The starting design is a nanobody set against helices of a DUF6624 domain-containing protein from Streptomycetaceae.

Target: MADHVDEGLRTELLARMDRDQQAREALGPAATDEEWARVNAVDADNTPWIMTVIAARGWPGRSLVGDDGATAAWLLVQHAPLEAQLTALPLLASAVAVGDAAFRDFAWLLDRIRMRQQLPQVFGSQFTRDRPSDPWQVYPMEKPEAAVDALRAAIGVDRVDTTRGILNPGT

Starting nanobody, numbered sequentially: DVQLVESGGGVVQPGGSLRLSCVASGYPFSSFDMGWYRQAPGKEREKVAHIFSSGSAYYADSAKGRFTISRDESKNTVYLQMNSLRPEDTAAYYCRASLMPYDLFYWGQGTLVTVSS

Computed backbone of the complex, before any changes:
Amino acid sequence: MADHVDEGLRTELLARMDRDQQAREALGPAATDEEWARVNAVDADNTPWIMTVIAARGWPGRSLVGDDGATAAWLLVQHAPLEAQLTALPLLASAVAVGDAAFRDFAWLLDRIRMRQQLPQVFGSQFTRDRPSDPWQVYPMEKPEAAVDALRAAIGVDRVDTTRGILNPGT
Amino acid sequence: DVQLVESGGGVVQPGGSLRLSCVASGYPFSSFDMGWYRQAPGKEREKVAHIFSSGSAYYADSAKGRFTISRDESKNTVYLQMNSLRPEDTAAYYCRASLMPYDLFYWGQGTLVTVSS
């Protein structure tokens, strides 16, 4: 059986991931309106494209676009509007269930959706702050941190405190 | 407290080879996606190669077939093997680390590569 990796789709996913990350890297601690406009423009271009791919091909998992392409697909959806995220979530979940996508990607997307719906998160993946000078704080979780750390360990993700440390160096 | 320290730059003749190294510290190395970028005088910084935490690698067109990125988890080190070097490869080379779920990015100070006769 020949591999069915769609190299063209994979290459486009990686290029769009690069544009996404480049625009976000350009944000300073007190990002200007112009810097945010660039991020917003990149997201506005990526979102209809990834959602067209999902509509035509289902979730672009490892079997279709390789490990790196699948990570890129998740990233584009992670940065999409809530409606797109809600559409994609069950498809990503199904891909995870058969080993075609990473559980970490599902956990991050689920938590992002829950935060945007003003619900407590499950995996402690989302952090917020009010001002650029404020430390990042974990967004409220459904369960105590120890229980969340057990869930994170089960999917191969570091403890919440480790994430807190990397986001708040020197604290 | 993430730190990236590059080494291995130098002066070589066209057709020569160099291996760049970048040692990362301050966070579990297995969590980083790593990359090499370069900036020639008067030019913008450009990606050369990228390696995901999974080990999957991706290259700029100018590097394909000549450069190889790799990682050694036991030494917290990412490498760029540069073969068949050309004068246009002359640049400062920078190690870059990223934590994609958090949009966090880190840069080394750079190491100089000069390819000249």

CDR3 supplies much of the interface: Met100, Pro101 and Tyr102 lie against the target's Leu75, Trp74 and Trp108, while Arg96 and Asp103 pair with target Glu25 and Arg24. CDR2 covers target Leu14, Met17 and Asp68, and Tyr27 of CDR1 rests on target Ile166. All structures and outcomes here are computed, and no affinity has been measured.

## Round 1

Relative to the running best, S31Y, S54G, Y58R and P101G weaken the predicted association. Arg58 trades a hydrogen bond to target Asp18 for a salt bridge, and Tyr31 reaches target Asp158. However, Gly101 gives up proline's packing on target Trp74 and Trp108. No single mutation can be blamed.

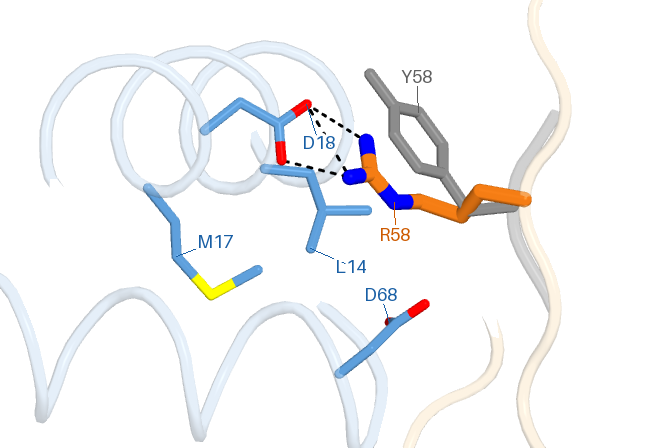
Y58R near target Leu14 and Asp18, with the old side chain gray, the new one orange and target residues blue. Each close-up shows one of several predicted models, with close polar atoms joined by dashes; the description keeps to bonds found in a majority of the models.

## Round 2

The S31H, P101V, D103S, F105K variant looks like a far worse binder in the model. No reliable pose emerges. Serine cannot keep Asp103's salt bridge to target Arg24, and lysine replaces the ring lying on target Gln21 and Glu25, so either may contribute.

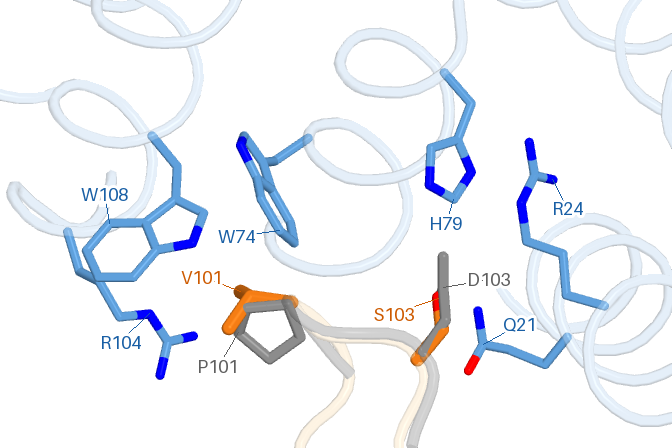
P101V and D103S near target Arg24, Trp74 and Trp108.

## Round 3

With S56I, the nanobody's predicted hold loosens. Ser56 hydrogen-bonds to target Asp68, whereas isoleucine only packs against it and Asp67. This acidic spot probably prefers a small hydroxyl to a branched hydrocarbon.

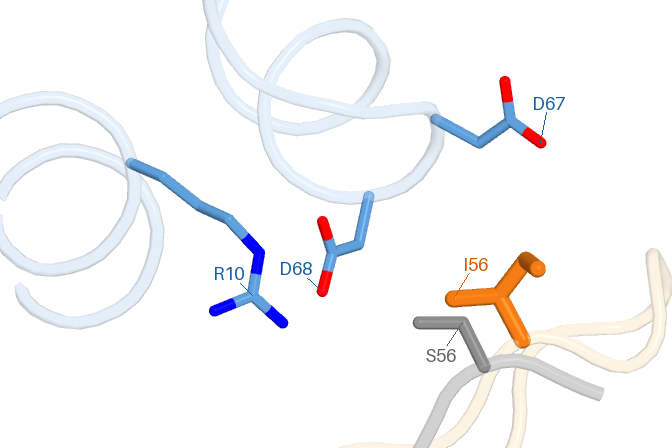
S56I beside target Asp67 and Asp68.

## Round 4

Benchmarked against the running best, the Y27F, D103S, L104G, F105I variant ranks far lower for predicted binding. Its placement is uncertain, but the mutations remove Asp103's charge, Phe105's ring and the leucine covering target Ile166 and Leu167, plausibly stripping CDR3 of too much support.

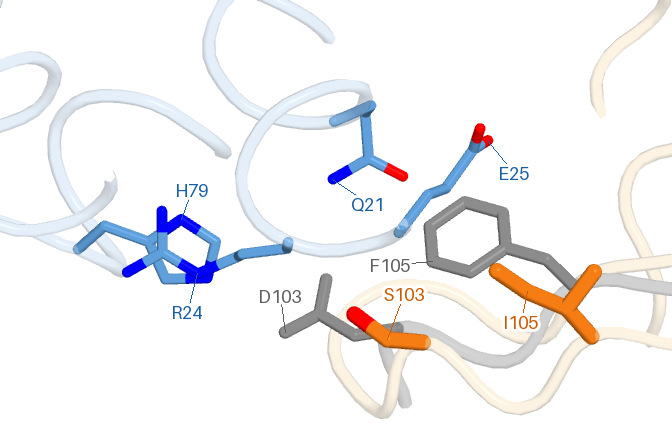
D103S and F105I near target Gln21, Arg24 and Glu25.

## Round 5

Carrying Y58G alone, the nanobody is predicted to outperform the running best. Glycine surrenders tyrosine's contacts with target Leu14 and Asp18, but the binder's His50 now packs on Leu14 and hydrogen-bonds to target Asp68. Removing the ring seems to let CDR2 settle more favorably. Y58G is carried forward.

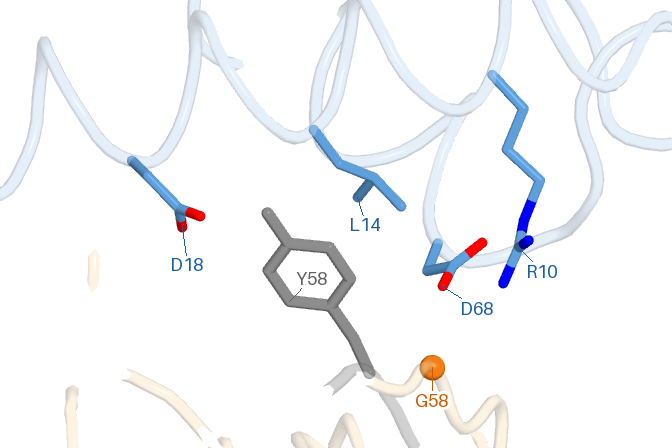
Y58G near target Leu14, Asp18 and Asp68.

## Round 6

Together, R96K, M100L and P101G strengthen the predicted association. Lys96 keeps the salt bridge to target Glu25. Leu100 leaves methionine's contacts with target Met17 and Leu75, reaches Trp74, and makes a backbone hydrogen bond to target Arg104. Gly101 makes little contact, but may free the loop to adjust. All three are kept, and the credit cannot be divided.

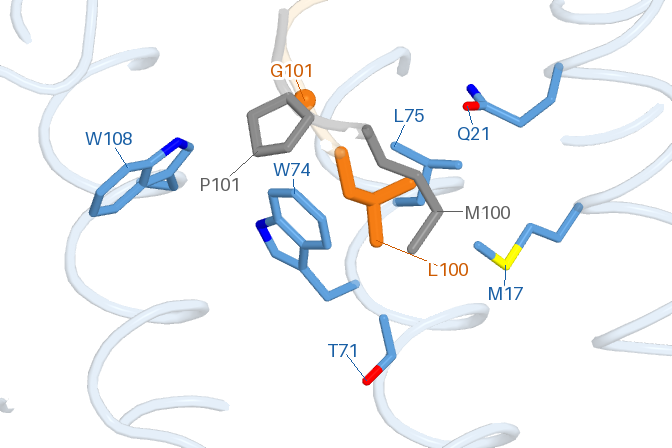
M100L and P101G near target Trp74, Leu75 and Trp108.

## Round 7

The Y27M, F52L, G101F, Y106H variant is expected to bind less well than the running best. Phe101 gains packing on target Trp74, Arg104 and Trp108, but Leu100 loses its backbone bond. Met27 lets go of target Ile166, and Leu52 of target Met17 and Thr71. These losses may outweigh the new ring's contacts.

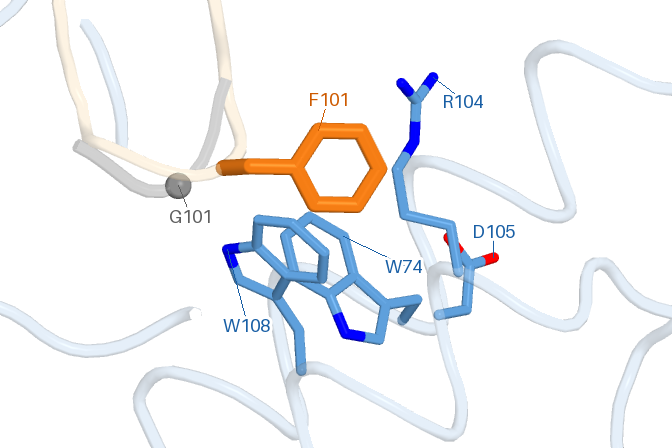
G101F among target Trp74, Arg104 and Trp108.

## Round 8

With S31Y, K96R and D103A, the modelled hold slackens. Tyr31 trades serine's hydrogen bond to target Asp158 for packing there and on Thr162 and Ile166, while Arg96 still pairs with target Glu25. Ala103 touches target Arg24 but cannot balance its charge, a likely cost.

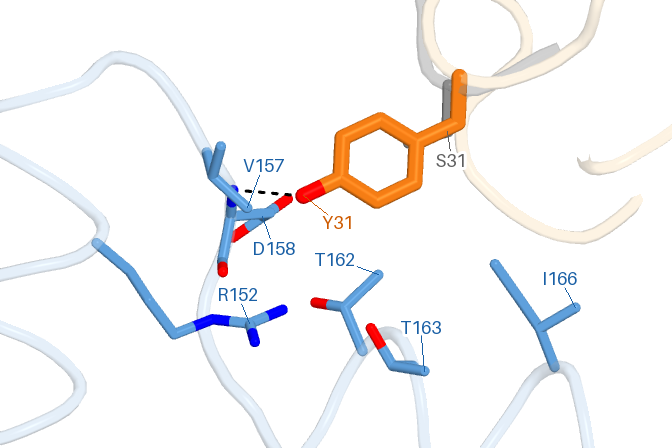
S31Y near target Asp158, Thr162 and Ile166.

## Round 9

Against the running best, the Y27W, L99P, Y102T, L104V variant ranks far lower for predicted binding. Trp27, Pro99 and Val104 all maintain contact with target Ile166. The conspicuous loss is Tyr102, which packs on target Trp108, Thr163 and Leu167 and hydrogen-bonds to the Ser125 backbone. Threonine appears too short for that site, only grazing Leu167.

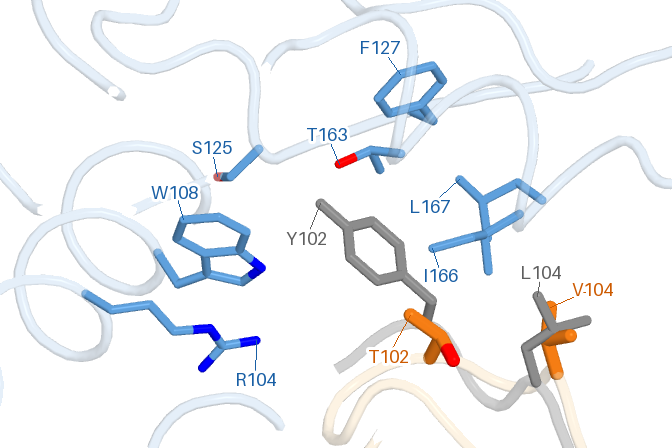
Y102T and L104V near target Trp108, Ser125, Ile166 and Leu167.

## Round 10

Given S31K, G58R and F105T, the nanobody is predicted to underperform the running best by a wide margin. Lys31 and Arg58 form salt bridges with target Asp158 and Asp18. Yet the binder's His50 loses the contacts it gained in round 5, and Thr105 no longer covers target Gln21. Added charge pairs apparently do not compensate.

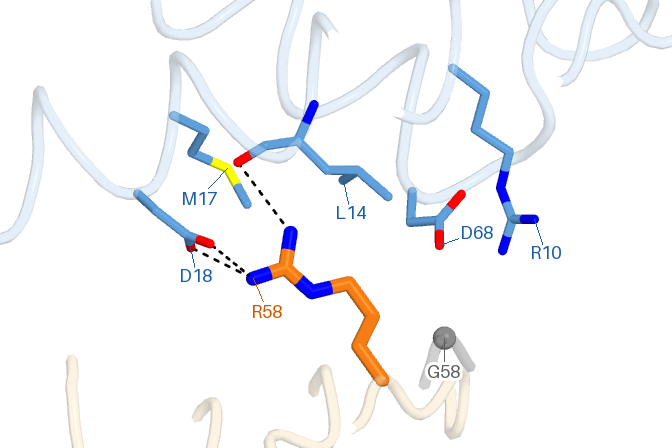
G58R near target Leu14, Asp18 and Asp68.

## Round 11

Relative to the running best, F52Y, A57S, Y102A and F105Y greatly weaken the predicted association. The model cannot place this variant with confidence. Losing Tyr102's ring from beside target Trp108 is a reasonable suspect, though the hydroxyls added at the other positions may also matter.

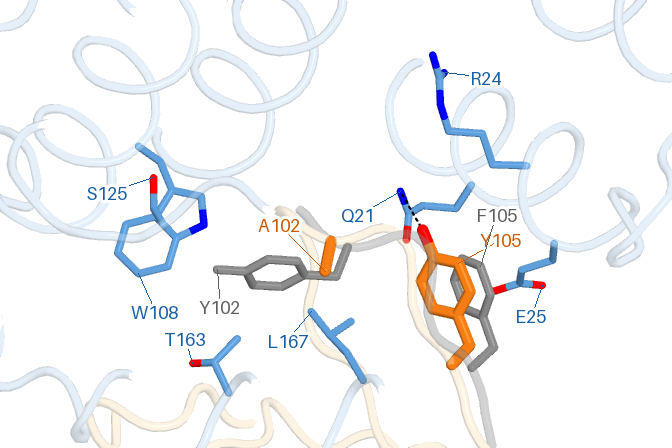
Y102A and F105Y near target Gln21, Glu25, Trp108 and Leu167.

## Round 12

The F52Y, L100R, D103Y, F105V variant looks like a much poorer binder in the prediction. Without a dependable pose, only chemistry offers clues: Arg100 would bring positive charge near target Arg104, and Tyr103 removes the acidic partner of target Arg24.

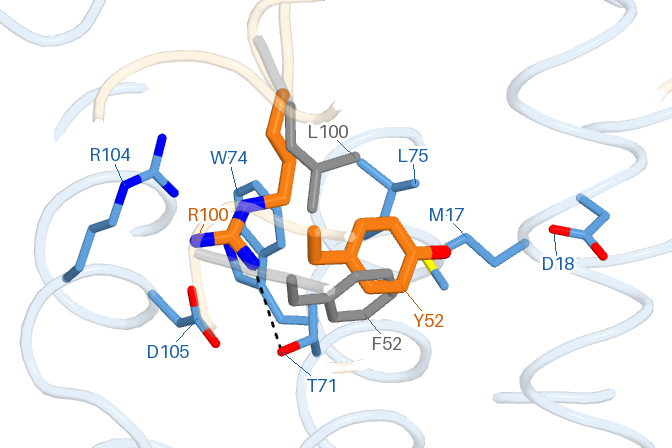
L100R and F52Y near target Met17, Thr71, Trp74 and Arg104.

## Round 13

With F29L, S31Y, S53T and K96R, the predicted hold tightens. Tyr31 preserves serine's hydrogen bond to target Asp158 and adds packing on Thr162 and Ile166. Arg96 stays paired with target Glu25, and Phe52 regains target Leu14. Leu29 and Thr53 make no lasting target contact, so any effect is probably indirect.

Round 8 shares S31Y and K96R, which casts suspicion on its D103A, although F29L and S53T could also explain the difference. All four of this round's mutations are carried forward.

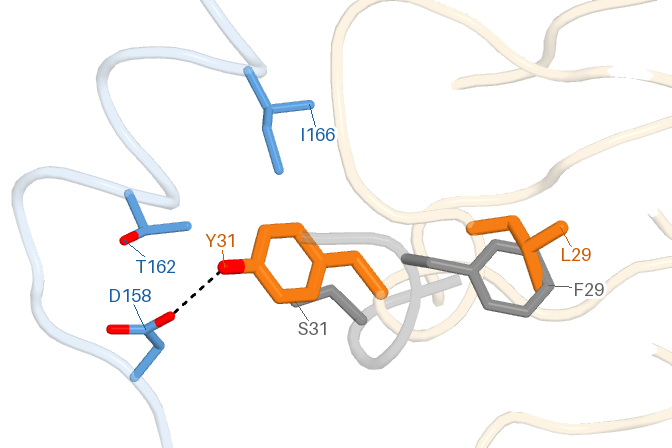
S31Y and F29L, with target Asp158, Thr162 and Ile166.

## Round 14

Benchmarked against the running best, Y27R ranks about equally for predicted binding. Like tyrosine, arginine hydrogen-bonds to the backbone of target Gly165 and packs on Ile166, suggesting that reach and a donor group suffice. Tyr27 stays.

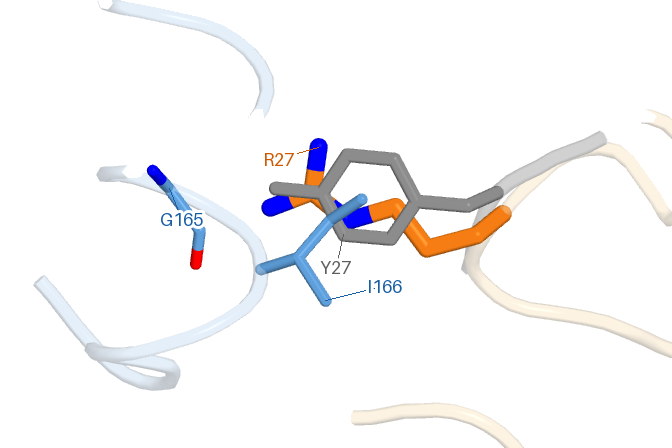
Y27R beside target Gly165 and Ile166.

## Round 15

Bearing G58R, S98T, L99F and L104T, the nanobody is expected to underperform the running best. Phe99 extends its packing to target Thr163 and Leu167, but Thr104 drops target Ile166. Arg58 takes over target Leu14 while the binder's His50 loses both Leu14 and Asp68, again suggesting that bulk at position 58 displaces it.

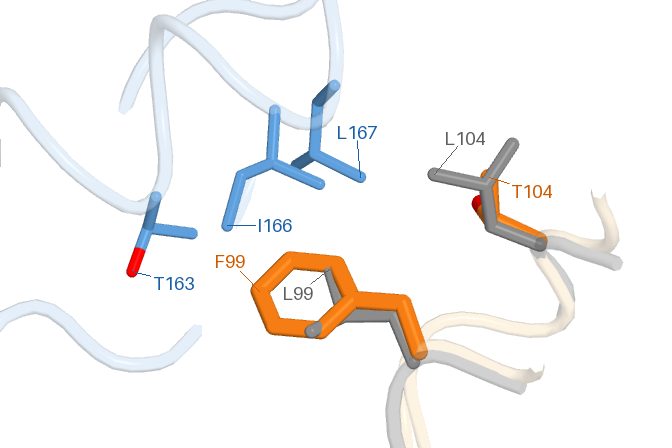
L99F and L104T near target Thr163, Ile166 and Leu167.

## Round 16

Together, Y31A, F52R, S98K and L100F sharply weaken the predicted association. Phe100 reaches target Trp108, and Arg52 pairs with target Asp67, but Arg52 abandons phenylalanine's packing on target Leu14 and Met17. Ala31 scarcely reaches the target, and Lys47 loses its salt bridge to target Asp18. The damage is probably spread across these losses.

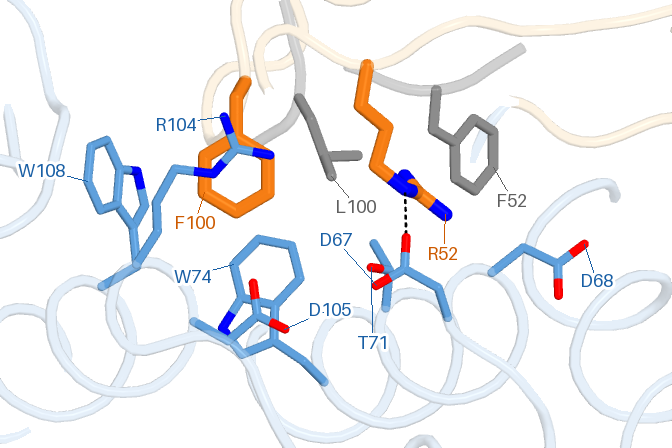
L100F and F52R near target Asp67, Thr71, Trp74 and Trp108.

## What the target favors

The best design comes from round 13. It has a confidently modelled interface and is predicted to bind far better than the start. It carries F29L, S31Y, S53T, Y58G, M100L and P101G, with position 96 back at arginine.

Final nanobody: DVQLVESGGGVVQPGGSLRLSCVASGYPLSYFDMGWYRQAPGKEREKVAHIFTSGSAGYADSAKGRFTISRDESKNTVYLQMNSLRPEDTAAYYCRASLLGYDLFYWGQGTLVTVSS

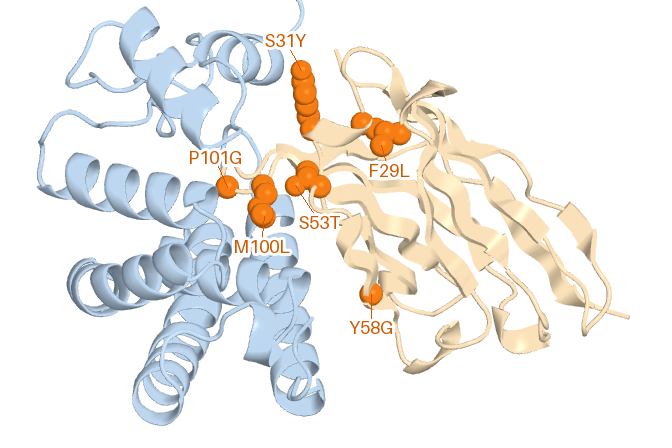
The final complex, with the target pale blue, the binder pale orange and side chains that differ from the start as orange spheres.

The predictions favor aromatic rings at three binder positions: Phe52 on target Leu14 and Met17, Tyr102 between target Trp108 and Leu167, and Phe105 on target Gln21 and Glu25. They also favor Asp103 opposite target Arg24, and arginine or lysine at 96 opposite target Glu25. Every replacement at 52, 102, 103 or 105 ranks lower, though always alongside other mutations.

Around target Ile166, the favored arrangement has leucines at 99 and 104, tyrosine at 31, and a long hydrogen-bond donor at 27. Leu100 with Gly101 suits the surface around target Trp74. The cleanest evidence concerns CDR2, where the predictions prefer serine at 56 beside target Asp68, and glycine at 58, apparently making room for the binder's His50.

They disfavor bulk at 58, a branched hydrophobe at 56, and new salt bridges bought at the expense of existing packing.